# Editing a nanobody against a GntR family regulator

The target is a bacterial transcriptional regulator of the GntR family.

Target sequence: MPFYRQIVDQIAALVRTGQLRAGDQLPSYRDLAGQVLVSLITVRRAYAELQSAGLVVRKQGRGTFVADTVTTASRAALRKQGKAALRAALDQARGLGLSAQELAPIVRALLTELENEQ

Starting nanobody, numbered sequentially along the chain: QVQLQESGGGLVQAGGSLRLSCATSTHSLNRYAMAWFRQAPGKEREFVAVLQGGGDSTDYANSVKNRFTISRDNAKNTVYLQMNSLKPEDTAVYYCAAIKGIIKFTNERVYDNWGQGTQVTVSS

Predicted structure:
């Protein structure tokens, strides 16, 4: 996995979980490039992707910060989106003729698989 | 989830040395940024040292620079904190912490895996 992708994924996950909060400052391009031994271009690419995704904002002359639109409530918004996605998938499975009783152990097994992948 | 257990704390005279160990449950220790934090009585927990995930880059709090060394033994799945030239101000409970990823963070809020802590007491 490319370093720029690892940087993006790590920071996005921390923002999504609330471990990095709105207004928190990210390491500077130079500091992060030195930390992970990559080019400034690599870090700029990662931060640009995070900004395009609305997770961070660059404040010229001041650095890069977690975006104001990413709040402590973003976990609640993600839960709502996740619930909606799961409901749609469950509705599709019910349309195939699977009962809620049959689906329960399948969902439980899938959750176990996701935990093991981490 | 990585389970962490600190050991090696104790009572030591000022100027002495002590080595803390943090045993981990993971076989992929090199995928984690590993850090030490400490909490003195009546104070907030503070950053001590951090080691990069997948690399050898380190950072230290100014108060411990050139006295403390963080290291890792991937074969033993263990992280160490070598503490030299200890001072009474180093008296605290020391916590090992981990976060998956390559970035070093000094903000304790980032870390989601914590040990129970080990007491270090430095007498004058």
């Amino acid at each position: 996995m490319p370093f720029y992708r690892q940087i993006v994924d790590q920071i996005a996950a921390l923002v999504r979980t609330g471990q990095l909060r709105a207004g928190d400052q990210l390491p500077s391009y130079r500091d992060l490039a030195g930390q992970v031994l990559v080019s400034l271009i690599t870090v700029r690419r990662a931060y640009a992707e995070l900004q395009s995704a609305g997770l961070v904002v660059r404040k010229q002359g001041r650095g890069t910060f977690v975006a104001d639109t990413v709040t402590t409530a973003s976990r609640a918004a993600l839960r709502k989106q996740g619930k909606a996605a799961l409901r749609a998938a469950l509705d599709q499975a019910r349309g195939l003729g699977l009962s809620a009783q049959e689906l329960a152990p399948i969902v439980r097994a899938l959750l176990t698989e996701l935990e093991n992948e981490q | 989830q990585v389970q962490l257990q600190e050991s090696g704390g104790g009572l030591v005279q000022a100027g002495g040395s002590l080595r803390l160990s943090c045993a981990t449950s993971t076989h992929s220790l090199n995928r984690y940024a590993m850090a030490w934090f400490r909490q003195a009585p009546g104070k907030e927990r503070e950053f001590v040292a951090v080691l990069q995930g997948g690399g050898d880059s380190t950072d230290y709090a100014n108060s411990v620079k050139n006295r403390f060394t963080i290291s890792r033994d991937n074969a033993k799945n263990t992280v160490y904190l070598q503490m030299n030239s200890l001072k009474p101000e180093d008296t605290a409970v020391y916590y090992c912490a981990a976060i998956k990823g390559i970035i070093k963070f000094t903000n304790e809020r980032v870390y989601d895996n914590w040990g129970q802590g080990t007491q270090v007491t430095v007498s004058s």

Every structure and binding outcome here is a computer prediction, not a measurement.

## Trial 1

Q: What does I102→L do in the binder's CDR3 loop?

A: It ranks about the same, so the starting design remains the parent sequence, the one that receives the next edit. Leucine keeps the backbone hydrogen bond to target Q10 and the contact with Q6, but loses V36. Binder I103 also loses contact with target I7.

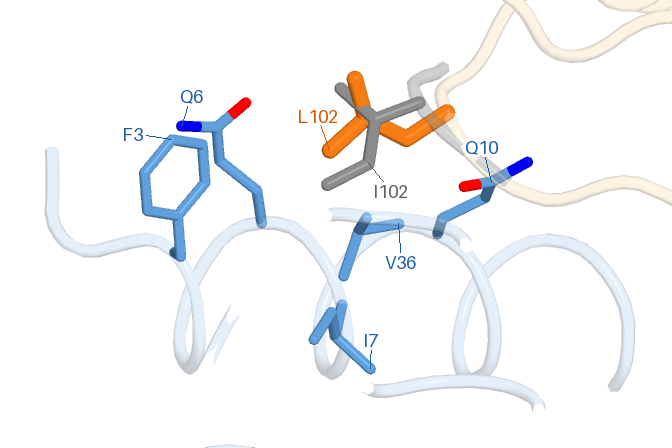
I102→L near target F3, Q6, I7, Q10 and V36, with the old side chain gray, the new one orange and target residues blue. Each close-up shows one of several predicted models, with close polar atoms joined by dashes; the text goes by what most predictions agree on, which may be fewer bonds.

## Trial 2

Q: How does adding a methyl group in CDR2, through G53→A, affect the design?

A: The variant is a better predicted binder and becomes the parent sequence. Neither residue touches the target consistently, so contacts do not explain the gain. Alanine may restrict the loop's flexibility.

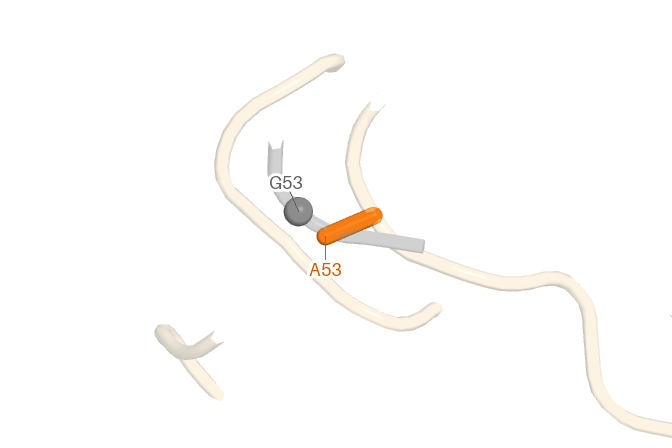
G53→A, with no target residue close enough to show.

## Trial 3

Q: What follows from R109→Y in CDR3?

A: The design ranks worse, and the edit is dropped. Arginine forms a salt bridge with target D24 and lies against R21 despite their like charges. The variant has no reliably modelled pose, but neutral tyrosine cannot form that bridge, a plausible cost.

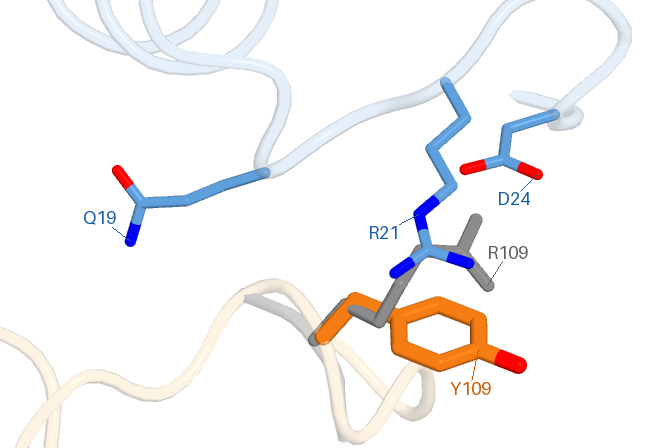
R109→Y beside target Q19, R21 and D24.

## Trial 4

Q: How do S57→W in CDR2 and F105→N in CDR3 fare together?

A: They rank far worse, and neither is kept. In the parent sequence, S57 grazes target Q35 and F105 rests on target L14. The variant cannot be placed with confidence. Added bulk at 57 or lost hydrophobic contact at 105 could be responsible.

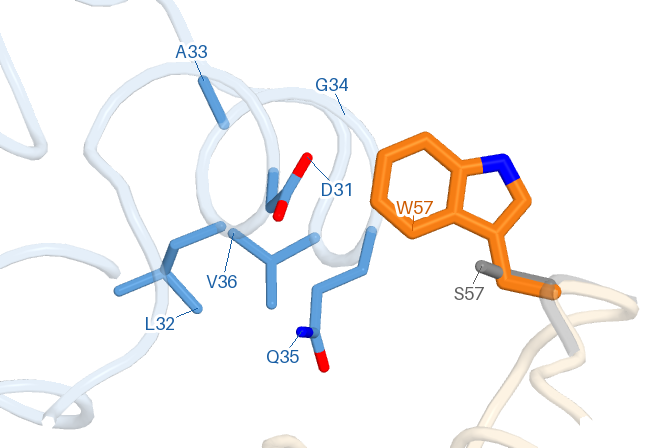
S57→W, with the variant laid onto the earlier pose, near target residues D31 to V36.

## Trial 5

Q: What happens with two conservative CDR3 edits, I99→V and K104→R?

A: The pair is predicted to boost binding, and both enter the parent sequence. I99 only brushes target Q10 and Q19, and valine makes no lasting contact. Arginine retains lysine's packing and backbone hydrogen bond with target Q35. Binder K100 gains a backbone hydrogen bond to target Q10, which suggests a better seated loop, though neither edit can be credited alone.

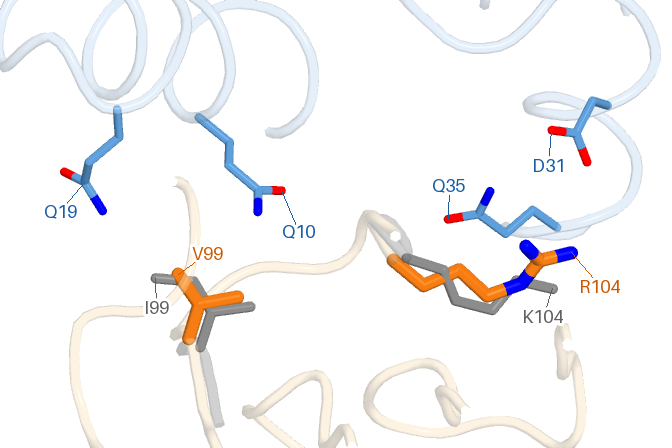
I99→V and K104→R with target Q10, Q19, D31 and Q35.

## Trial 6

Q: What comes of exchanging a ring for a flexible chain in CDR3, with F105→M?

A: The result is a far poorer predicted binder, so F105 stays. Phenylalanine sits against target L14 and L20, whereas methionine meets L20 and P27. The bond from binder K100 to target Q10 also disappears. This nonpolar patch seems to prefer a broad, rigid ring.

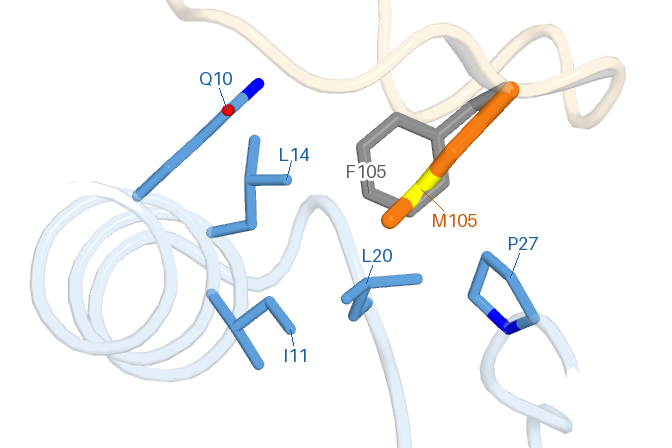
F105→M among target Q10, I11, L14, L20 and P27.

## Trial 7

Q: How does the design respond to S57→R in CDR2?

A: It ranks worse, and serine is retained. Serine lies against target Q35, while the longer arginine contacts L37 instead. Binder R104 gains a hydrogen bond to the target's Q35 backbone, apparently too little to compensate.

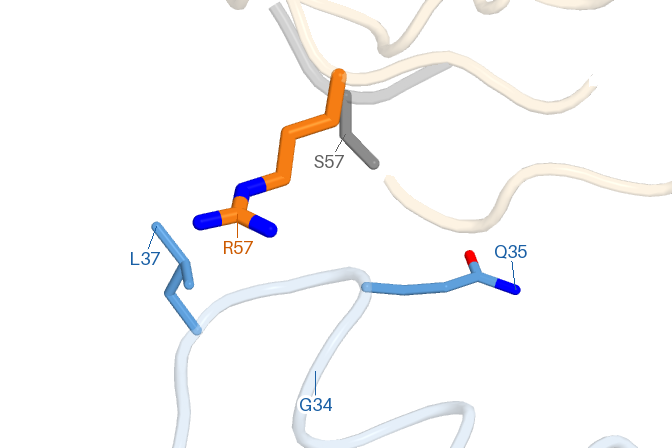
S57→R near target G34, Q35 and L37, with the old binder laid onto the new pose.

## Trial 8

Q: What is the effect of G101→Y in CDR3?

A: It is predicted to diminish binding greatly and is discarded. Glycine only skims target Q10, and no dependable pose emerges for the variant. The loop may lack room for a ring here, or need a backbone shape that glycine adopts easily.

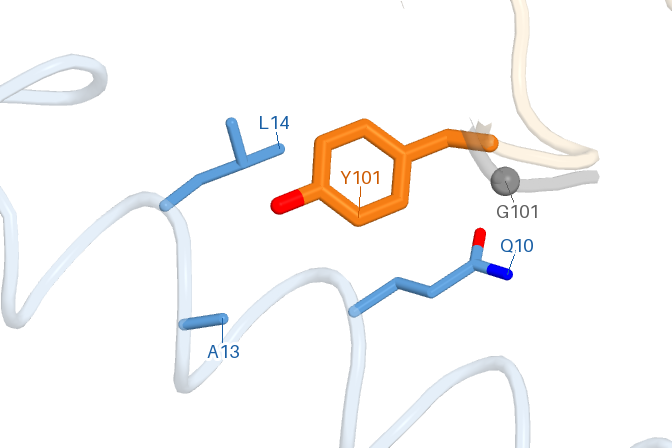
G101→Y beside target Q10, A13 and L14.

## Trial 9

Q: How does R109→Y fare now that CDR3 carries V99 and R104?

A: It again ranks worse, so R109 remains. Tyrosine keeps contact with target R21 and removes the like-charge pairing, but the salt bridge to D24 goes, as does binder K100's bond to target Q10. The bridge appears to outweigh any repulsion.

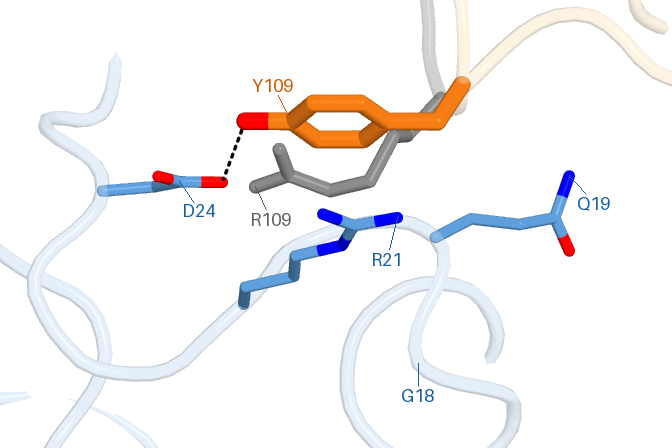
R109→Y with target G18, Q19, R21 and D24.

## Trial 10

Q: What does a long, charged side chain do in CDR3, through G101→R?

A: It makes a much poorer predicted binder and is not kept. Arginine presses against target Q10, which glycine hardly reaches. Meanwhile, binder S57 loses target Q35, binder I102 loses target Q6, and binder K100 loses its bond to Q10. One added contact seems to unsettle several others.

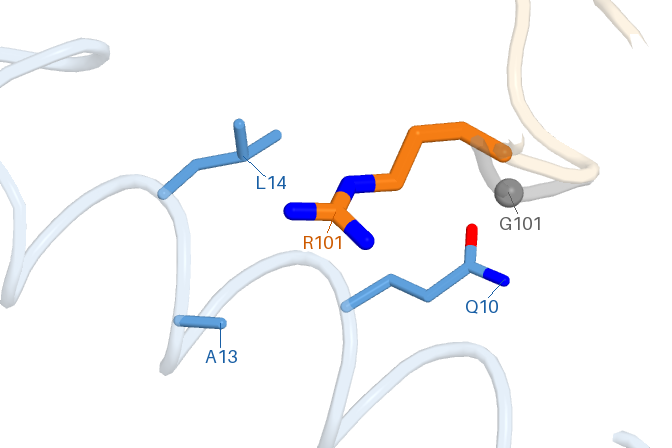
G101→R near target Q10, A13 and L14.

## Trial 11

Q: What results from two amides, S57→Q in CDR2 and R109→N in CDR3?

A: The design ranks far worse, leaving the parent sequence unchanged. As with arginine at 57, glutamine trades target Q35 for L37, and binder R104 gains a bond to the Q35 backbone. Asparagine merely grazes target Q19 and R21, with no salt bridge to D24. Both edits may contribute, but their shares are unknown.

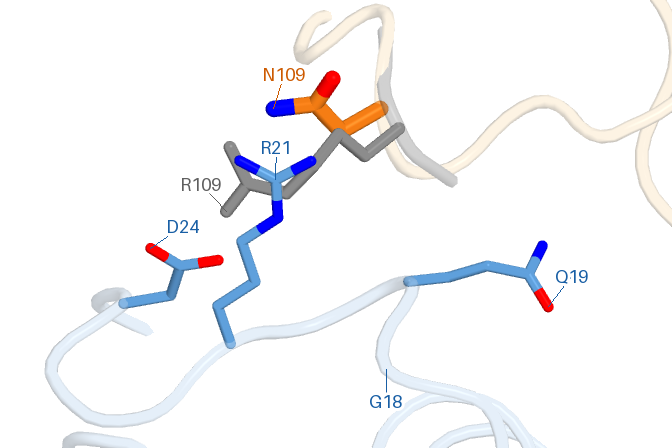
R109→N beside target G18, Q19, R21 and D24.

## Trial 12

Q: How do the neighbouring CDR3 edits G101→Q and I102→Y perform?

A: Together they are predicted to diminish binding sharply, and both are dropped. Glutamine adds packing against target Q10 and L14. Tyrosine keeps the backbone bond to Q10 but gives up isoleucine's contacts with target Q6 and V36, and binder K100 loses its Q10 bond. This fits a preference for glycine at 101, although the tyrosine could also be costly.

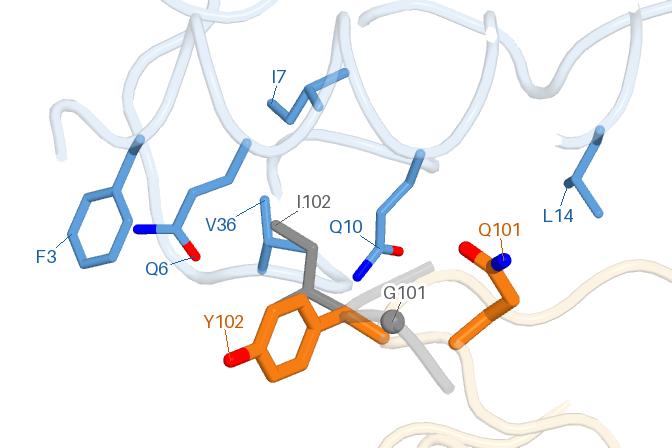
G101→Q and I102→Y among target F3, Q6, I7, Q10, L14 and V36.

## Trial 13

Q: What happens when R104→Y puts an aromatic ring in place of a charge in CDR3?

A: The variant ranks better and becomes the parent sequence. Both residues lie against target Q35 and hydrogen-bond to it through their backbone. Binder S57 gains a hydrogen bond to the Q35 backbone, so the ring may settle Q35 in a position that also suits CDR2.

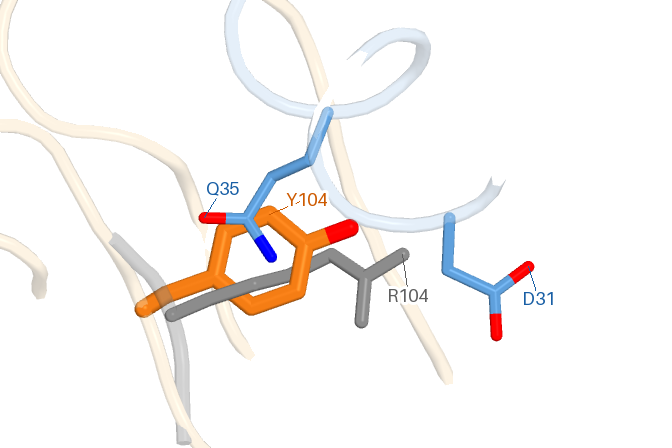
R104→Y next to target D31 and Q35.

## Trial 14

Q: What does I102→L do in the present CDR3?

A: This time it gives a poorer predicted binder, so isoleucine stays. Leucine preserves the backbone bond to target Q10 but shifts its packing from Q6 to F3 and V36. Binder S57 loses its bond to target Q35, which may explain why an edit that is neutral in trial 1 is costly here.

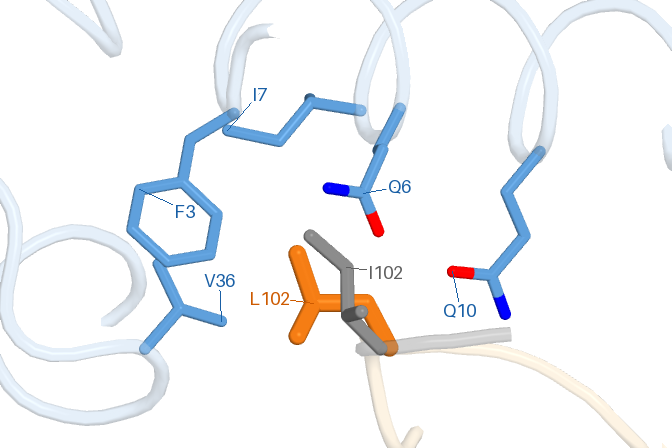
I102→L with target F3, Q6, I7, Q10 and V36.

## Trial 15

Q: How does a smaller ring in CDR3, Y104→H, compare?

A: It ranks worse, and tyrosine is kept. Histidine maintains the packing and backbone bond with target Q35, but binder S57's bond to Q35 disappears. Of the residues tried at 104, only tyrosine comes with that bond, perhaps because of its larger flat surface.

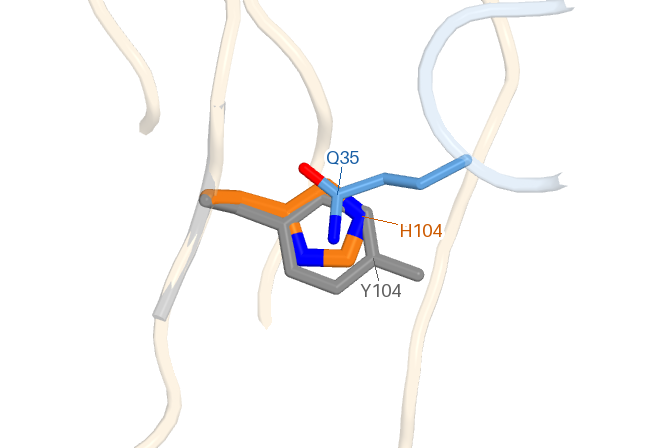
Y104→H beside target Q35.

## The final design

The best design comes from trial 13 and carries G53→A, I99→V and K104→Y, the last by way of arginine. It is a far better predicted binder than the start, and its interface is modelled with moderate confidence.

Final sequence: QVQLQESGGGLVQAGGSLRLSCATSTHSLNRYAMAWFRQAPGKEREFVAVLQAGGDSTDYANSVKNRFTISRDNAKNTVYLQMNSLKPEDTAVYYCAAVKGIIYFTNERVYDNWGQGTQVTVSS

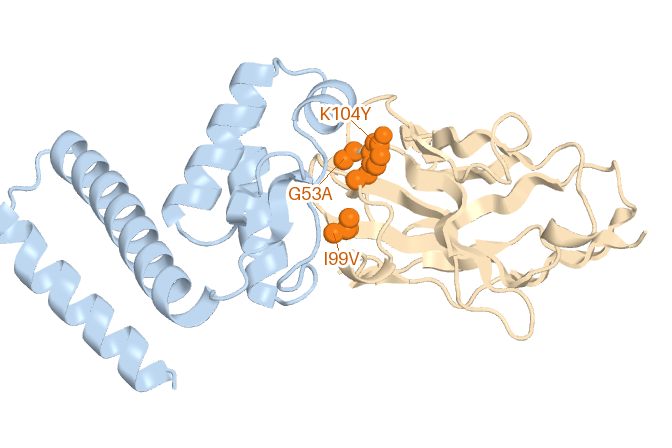
The whole final complex, with the target pale blue, the binder pale orange and side chains that differ from the start as orange spheres.

## What this target wants from a binder

The predictions favor a CDR3 that combines hydrophobic packing with backbone hydrogen bonds to target glutamines. Binder I103 covers target I7, Q10, I11 and L32, and binder V110 covers target L14 and L20, though neither position is varied here. Binder F105 meets target L14, L20 and P27, where its ring is strongly preferred to methionine. The backbones of binder K100, I102 and I103 bond to target Q10, that of Y104 to target Q35, and that of V110 to target Q19.

Around this core, the models favor isoleucine at binder position 102 and arginine at 109 for its salt bridge to target D24. They prefer tyrosine at 104 and a small serine at 57, which join binder Q52 around target Q35. Alanine at 53 helps without steady contact, while valine at 99 is supported only as part of a pair.

The predictions argue against replacing binder G101 with a large residue, lengthening the side chain at 57, removing the ring at 105 or giving up the positive charge at 109.